# Tuning a nanobody against the ATP synthase epsilon chain

The starting design is a 114-residue nanobody that sits against the strands of the ATP synthase epsilon chain from Candidatus Pelagibacterales.

Target: MEENFNIEIISPEKVIFSNKTKIVKIPSYEGDMSLLKDHISIIAFLRPGIVKVSDEEGSFQEFFVQDGIAEFFNNTLILLSSSIESKKDLSKEFLENLSQVTKDKLQEENITDEERYTLNHKLDAIKEINI

Starting binder: QVQLVESGGGLVQVGGSLRLSCVVSGSVSNIKLYGWYRQAPGKRREMVADILAIGATAYAGSVKGRFTISRDNAKKTSYLQMNNVKPEDTGVYYCRLLYNGLYWGQGTQVTVSS

Structure prediction before any mutation:
């Protein structure tokens, strides 16, 4: 009895990840959510955070995301993002630079509350993925 | 067996409009995603627009507000409506789809002339 559904993580040029899974956790702007087989159809916008995909051994494979769209439909979760990377492909240099750019943007005088929310979540994700 | 045929490319004046079509043939159902990508000479292929099964869309920043992607599931067709075109929109436009894998068309040339 398989409680699996399909996940596909897609960048502009290729499929980054494609597998069957039992649970995917996504960082949605409306809050973090877990997706399992037979979940209702949804469209969600991804905030900066960590996508977690369960593996067969009960651990999670992690992906750092800065933006994107998630669509769950017909037992398939599609994550579409131009700014998603597997944890294993990230470098400390990249994350340190991203952190600095993000902190600089938070200092700008005309940022909106929504921009501040997004930038703060990006800093949180940078801290979480490296720990 | 899955084939994508783009059409509608050609020469268009700056500020003009053009509509691209991508028709999918073969025994294909439940297409998860259509996308349009473009490649200018000497540059890497870049995303233009994607549309998912129940209507979520994503656009490159450079085309947002000017281009519109749509899909007609009964005809297994995606459209890219290009309005207010600019010289930087010149390139080969490729349709892609996600079904049981990613499939690409052969491309259609769009040339924006002043």
């Amino acid at each position: 009895m398989e409680e699996n559904f399909n996940i596909e993580i897609i960048s502009p040029e290729k499929v980054i990840f494609s597998n069957k899974t039992k649970i995917v956790k996504i960082p949605s702007y409306e809050g973090d959510m877990s997706l399992l087989k037979d979940h209702i159809s949804i469209i969600a916008f991804l905030r900066p955070g960590i996508v977690k995909v369960s593996d067969e051994e009960g651990s999670f494979q992690e992906f750092f995301v800065q933006d994107g769209i998630a669509e769950f439909f017909n037992n398939t979760l599609i994550l579409l993002s131009s700014s998603i990377e597997s944890k294993k492909d990230l470098s400390k240099e990249f994350l340190e630079n991203l952190s600095q750019v993000t902190k600089d943007k938070l200092q700008e005088e005309n940022i909106t509350d929504e921009e501040r929310y997004t930038l703060n979540h990006k800093l949180d994700a940078i801290k979480e993925i490296n720990i | 067996q899955v084939q994508l045929v783009e059409s509608g490319g050609g020469l268009v004046q700056v500020g003009g409009s053009l509509r691209l079509s991508c028709v999918v043939s073969g025994s294909v159902s439940n297409i998860k995603l259509y996308g349009w990508y473009r490649q200018a000479p000497g540059k890497r292929r870049e995303m233009v627009a994607d549309i998912l099964a129940i209507g979520a869309t994503a656009y490159a920043g450079s085309v947002k507000g000017r281009f519109t992607i749509s899909r007609d599931n009964a005809k297994k067709t995606s459209y890219l409506q290009m309005n207010n075109v600019k010289p930087e929109d010149t390139g080969v436009y490729y349709c892609r789809l996600l079904y049981n894998g990613l499939y690409w068309g052969q491309g259609t040339q769009v040339t924006v002339s002043s």

Numbering runs sequentially along each chain, with no antibody scheme. The binder's CDR2 covers a largely hydrophobic patch (target I43, F73, I78 and L80), while the backbone of binder A53 and I54 hydrogen-bonds to target E71. In CDR1, K32 forms a salt bridge with target E8. CDR3 and framework Y37 hold the target stretch from I10 to V15.

All structures and binding effects here are computed, not measured. Each trial starts from the best design so far, called the baseline, and every replacement is in the binder.

## Trial 1: G55A and L102A

For this binder, G55A with L102A is predicted to hinder binding. G55 in CDR2 only grazes target E71, whereas L102 in CDR3 rests on target K14 and V15. Shortening the leucine plausibly costs that packing, but the variant cannot be placed reliably and neither replacement is isolated. Both are dropped.

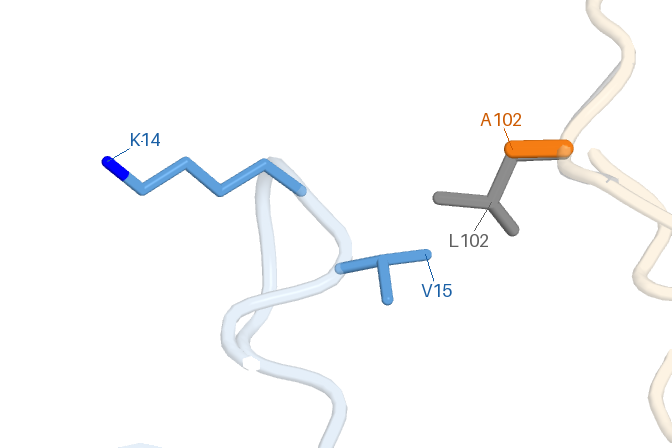
L102A overlaid on the baseline pose, with the old side chain gray, the new one orange, and target K14 and V15 blue. These views use one predicted model apiece and draw its polar contacts as dashes; the text counts only contacts that most of the models share.

## Trial 2: L52Y and I54V

Versus the baseline, the L52Y/I54V variant is predicted to be the weaker binder. L52 lies against target E71 and I78, and I54 against target I43, E71 and F73. No clear pose emerges afterward. Tyrosine may crowd its site, or valine may underfill its own, and neither is kept.

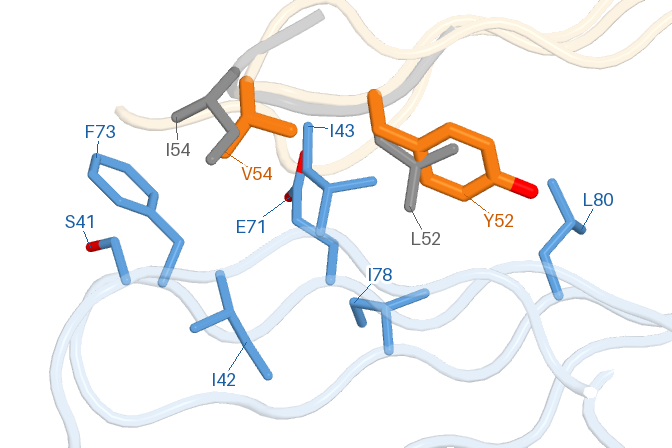
L52Y and I54V overlaid on the baseline pose, near target I43, E71, F73 and I78.

## Trial 3: L52Q and A58V

The L52Q/A58V variant is expected to bind less tightly than the baseline, and is discarded. Glutamine puts a polar amide where leucine meets target I78, while A58 only brushes target I69 and L80. Lost hydrophobic packing is a reasonable guess, although the new contacts are too uncertain to check.

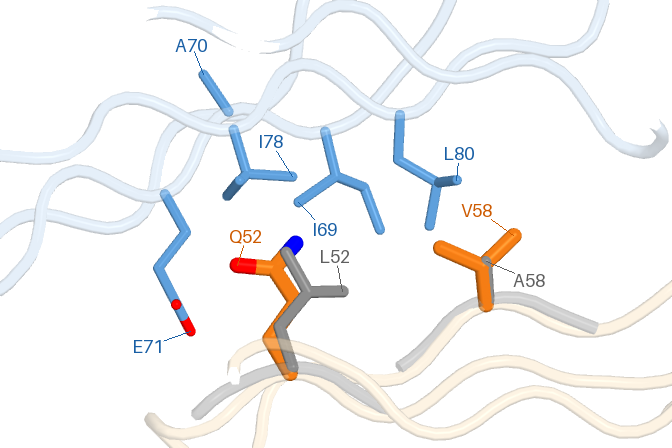
L52Q and A58V on the baseline pose, beside target I69, E71, I78 and L80.

## Trial 4: A53S and L102G

Grafting A53S and L102G onto the baseline loosens its predicted grip, so the pair is set aside. Serine adds a hydroxyl near target E71 and F73, and glycine removes the side chain covering target K14 and V15. The resulting pose is unreliable. Both variants that shorten L102 fare worse, which suggests, without proving, that its bulk matters.

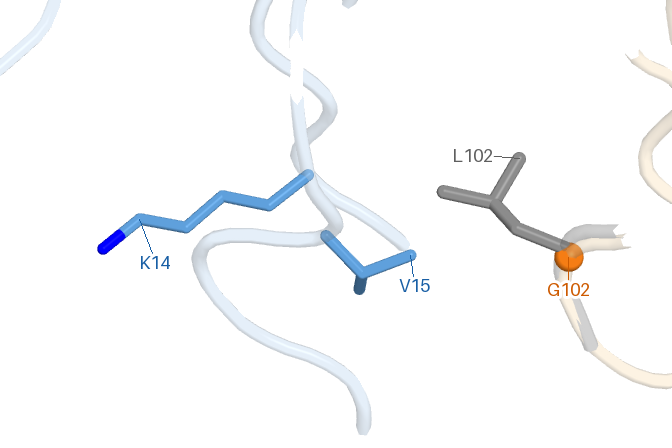
L102G on the baseline pose, with target K14 and V15.

## Trial 5: I54F and R96N

Per the model, I54F with R96N probably impairs recognition of the target. Phenylalanine needs more room among target I43, E71 and F73, and asparagine is likely too short to copy R96's hydrogen bond to the target S11 backbone. Either could explain why the variant finds no convincing fit. The baseline stands.

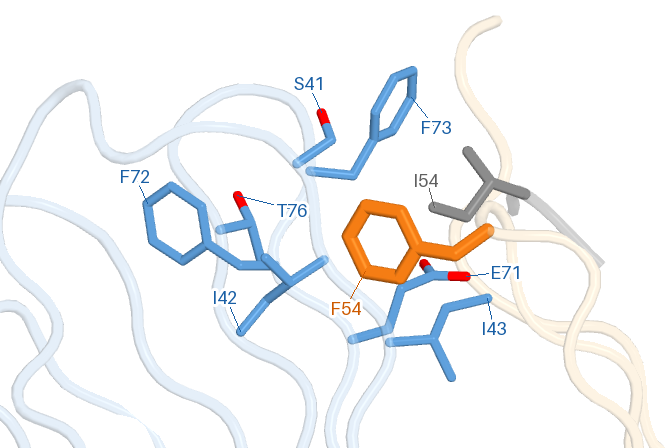
I54F on the baseline pose, among target I43, E71 and F73.

## Trial 6: K32Y and G55D

The K32Y/G55D mutant is expected to bind less avidly than the baseline. Tyrosine cannot keep K32's salt bridge to target E8, and aspartate brings negative charge near target E71. Both look electrostatically unfavorable, but their effects are not separated and the binding mode is unresolved. Neither carries forward.

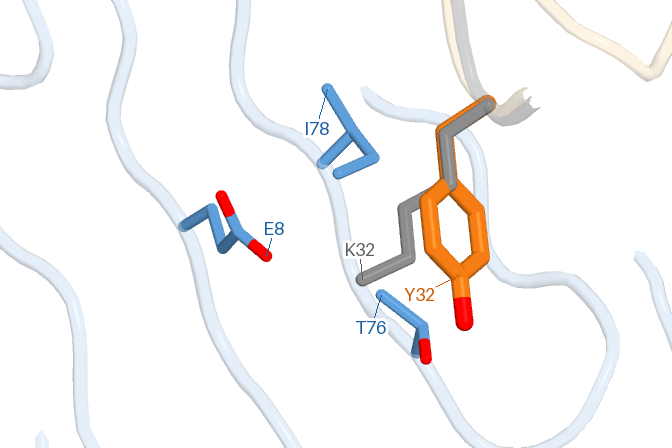
K32Y on the baseline pose, near target E8, T76 and I78.

## Trial 7: I54H and A58V

For this binder, I54H with A58V is computed to be roughly binding-neutral. H54 keeps the backbone hydrogen bond to target E71 and also bonds to it through the side chain, but leaves target I43. Binder V58 and A56 pick up target I69, while binder A53 loses its hold on target E71 and F73. Gains and losses may cancel, and the baseline stays.

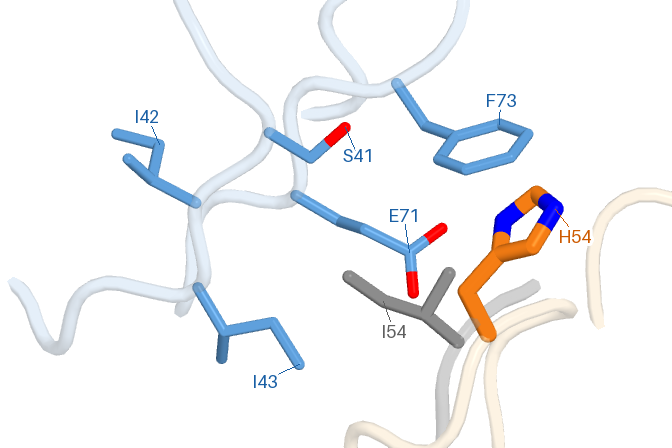
I54H with target I43, E71 and F73.

## Trial 8: A53S and I54L

Versus the baseline, the A53S/I54L variant is predicted to be the stronger binder by far. The contacts do not explain the gain. Both positions retain their backbone bonds to target E71 and their packing on F73, position 54 still meets target I43, and binder L52 even loses target I78. Leucine may fit the patch better, or serine may steady the loop, but neither can be credited alone. Both enter the baseline.

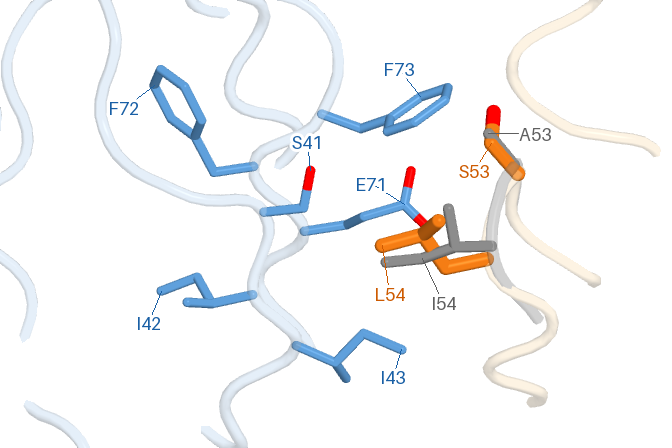
A53S and I54L beside target I43, E71 and F73.

## Trial 9: S53D

Taken alone, S53D is expected to make binding far less tight than the baseline's. S53 lies against target F73, with its backbone bonded to target E71. Aspartate would put one carboxylate beside another, and that repulsion may be why no dependable pose remains. Serine stays.

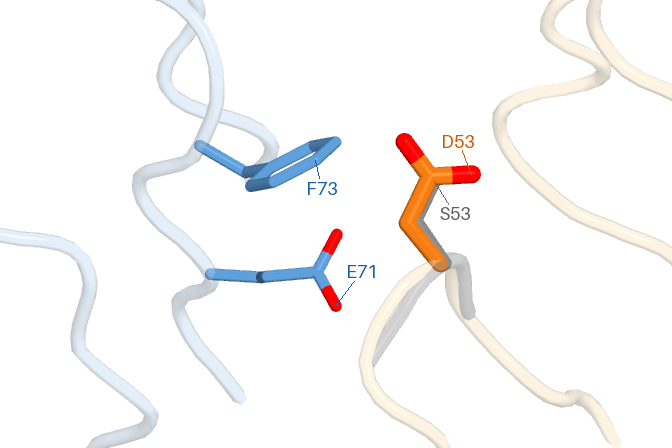
S53D next to target E71 and F73.

## Trial 10: L54H

Grafting L54H onto the baseline greatly loosens its modelled grip. Leucine nestles among target I43, E71 and F73, whereas the histidine variant has no settled placement. Histidine is tolerated in trial 7, but with different neighbors and against a baseline predicted to be much weaker. Leucine probably suits this mostly nonpolar site better, and it is retained.

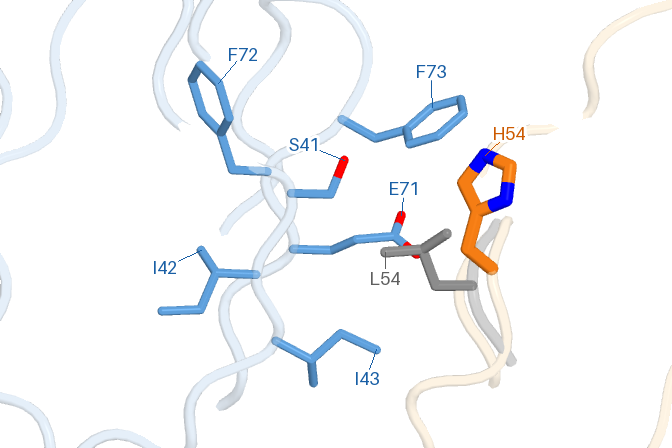
L54H among target I43, E71 and F73.

## Trial 11: A56G

Per the model, A56G probably impairs recognition. Alanine's methyl group rests on target I43, while glycine only skims I43 and I69. Binder L52 gains packing with target I69 and I78, apparently too little to offset the missing methyl or a floppier loop. Alanine is kept.

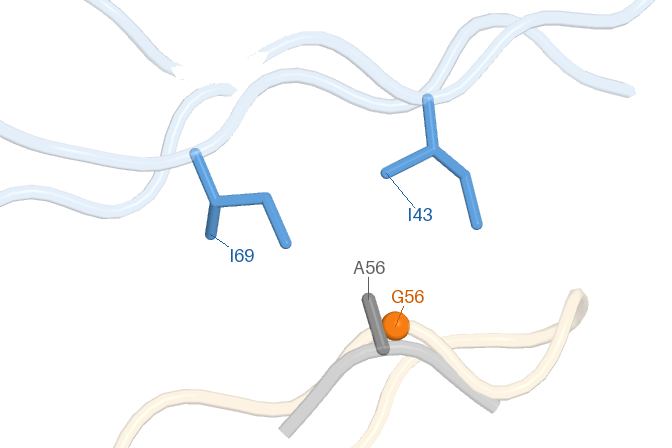
A56G with target I43 and I69.

## Trial 12: G55Y

The G55Y mutant is expected to bind much as the baseline does. Glycine hardly reaches target E71, and tyrosine makes no lasting target contact, so the ring probably points away from the interface. Binder Y37 loses its hydrogen bond to the target P12 backbone at no evident cost. The replacement is not adopted.

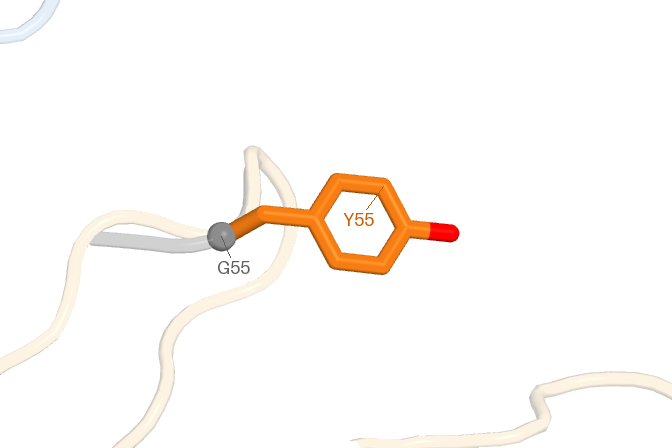
G55Y, with no target residue close enough to draw.

## Trial 13: R96G

For this binder, R96G is predicted to hinder binding severely. In the current baseline, this CDR3 arginine hydrogen-bonds to the backbone of target S11 and P12. Glycine has no side chain to span that gap, and the complex becomes ill-defined. R96 looks like a polar anchor, and it stays.

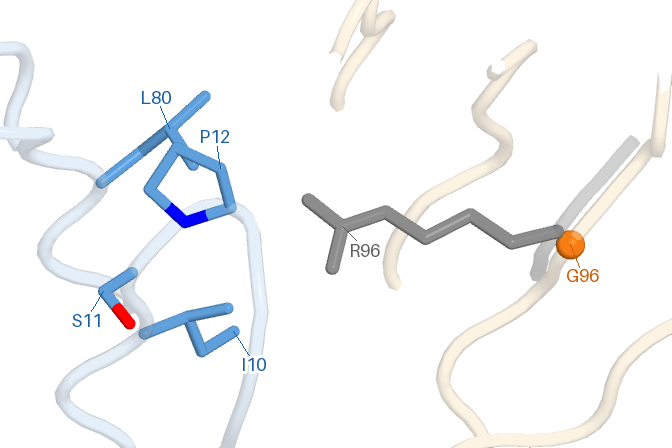
R96G near target I10, S11, P12 and L80.

## Trial 14: L98F

Versus the baseline, the L98F variant is computed to be the stronger binder. Leucine in CDR3 contacts target E8 and I10, and phenylalanine extends that reach to V15. Binder L33 gains target I10 and binder L52 regains target I78, although binder K32 loses its salt bridge to target E8. Broader hydrophobic coverage seems to outweigh that loss, and F98 joins the baseline.

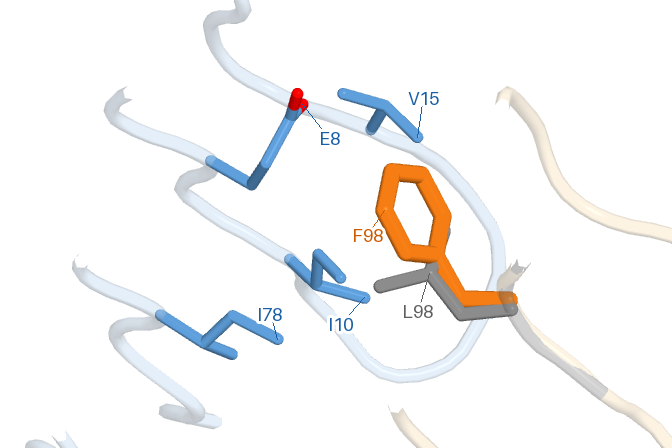
L98F against target E8, I10, V15 and I78.

## Trial 15: D50S

Taken alone, D50S is predicted to make binding much less tight. D50 sits against target L80, and with serine the binder cannot be positioned with confidence. That contact hardly explains so large a drop. Aspartate might also support the binder's own loop structure, though this is speculation. D50 remains.

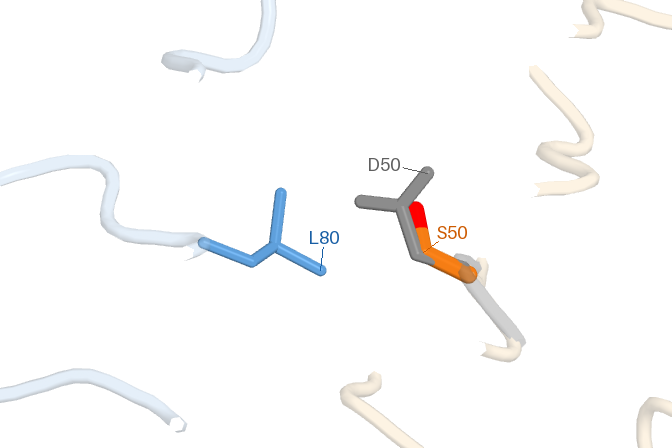
D50S beside target L80.

## Trial 16: A58V

Grafting A58V onto the baseline improves its predicted grip. Alanine scarcely reaches target I69, while valine's branched side chain packs against it, probably filling a small hydrophobic gap. V58 is carried forward. In trials 3 and 7, the accompanying replacements or the earlier background may mask this benefit.

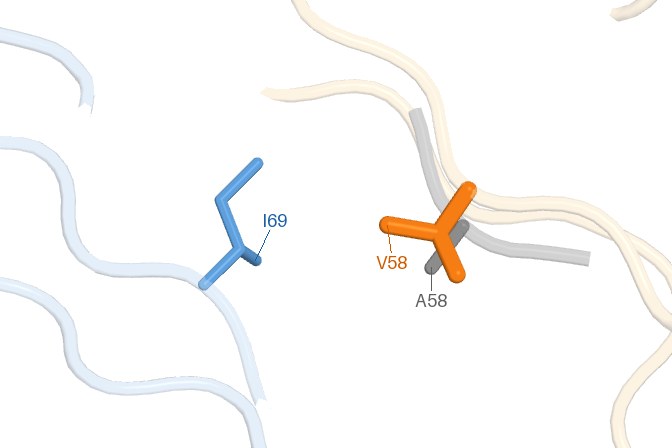
A58V beside target I69.

## Trial 17: N30D

Per the model, N30D probably leaves recognition intact. Asparagine and aspartate both make only glancing contact with target N74, so this CDR1 position seems too peripheral for the added charge to matter. The baseline keeps N30.

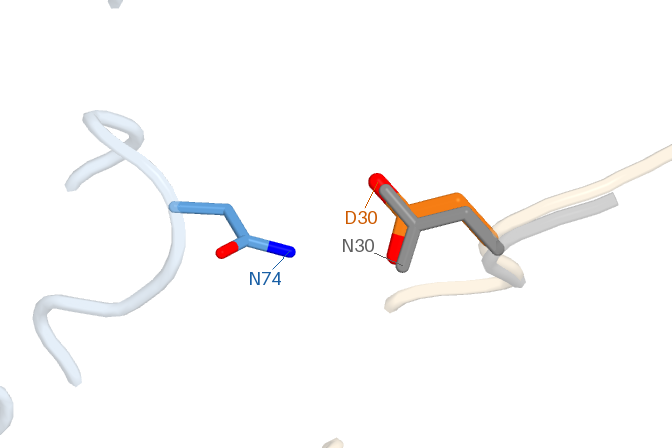
N30D near target N74.

## Trial 18: L52R

The L52R mutant is expected to bind far less avidly than the baseline. L52 now lies among target I69, E71 and I78. Arginine could in principle pair with that glutamate, yet no credible pose results. A long, charged side chain probably fits poorly between the isoleucines, consistent with the losses for the pairs containing L52Y and L52Q. Leucine stays.

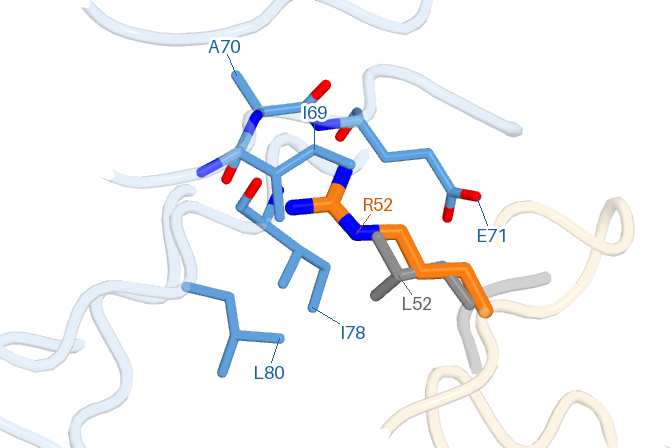
L52R on the baseline pose, among target I69, E71 and I78.

## The final design and what the target wants

The best design carries A53S, I54L, A58V and L98F. It is predicted to bind far better than the start, with a confidently modelled interface.

Final binder: QVQLVESGGGLVQVGGSLRLSCVVSGSVSNIKLYGWYRQAPGKRREMVADILSLGATVYAGSVKGRFTISRDNAKKTSYLQMNNVKPEDTGVYYCRLFYNGLYWGQGTQVTVSS

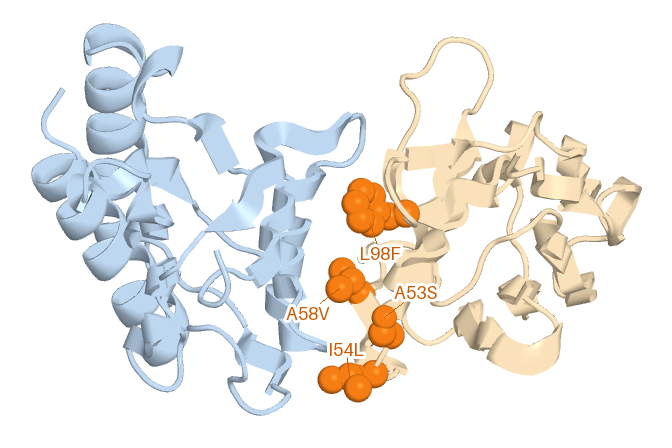
The final complex, with the target pale blue, the binder pale orange, and side chains that differ from the start as orange spheres.

The predictions favor a CDR2 with closely fitting aliphatic side chains: L52 against target I69 and I78, L54 against target I43 and F73, A56 on target I43, and V58 on target I69. S53 and L54 are favored as a pair, with their backbone bonded to target E71. D50 is worth keeping, although its role is unclear.

In CDR3, they favor the long hydrogen-bond donor R96 for the backbone of target S11 and P12, and the aromatic F98 over target E8, I10, V15 and I78. A sizeable hydrophobic residue at binder position 102 probably helps too, though that evidence comes only from paired replacements.

Binder positions 30 and 55 tolerate aspartate and tyrosine respectively without gain, and the final design does without the salt bridge to target E8. The predictions argue against arginine at binder position 52, negative charge at 53, histidine in place of L54, and trimming the side chains at 50, 56 or 96.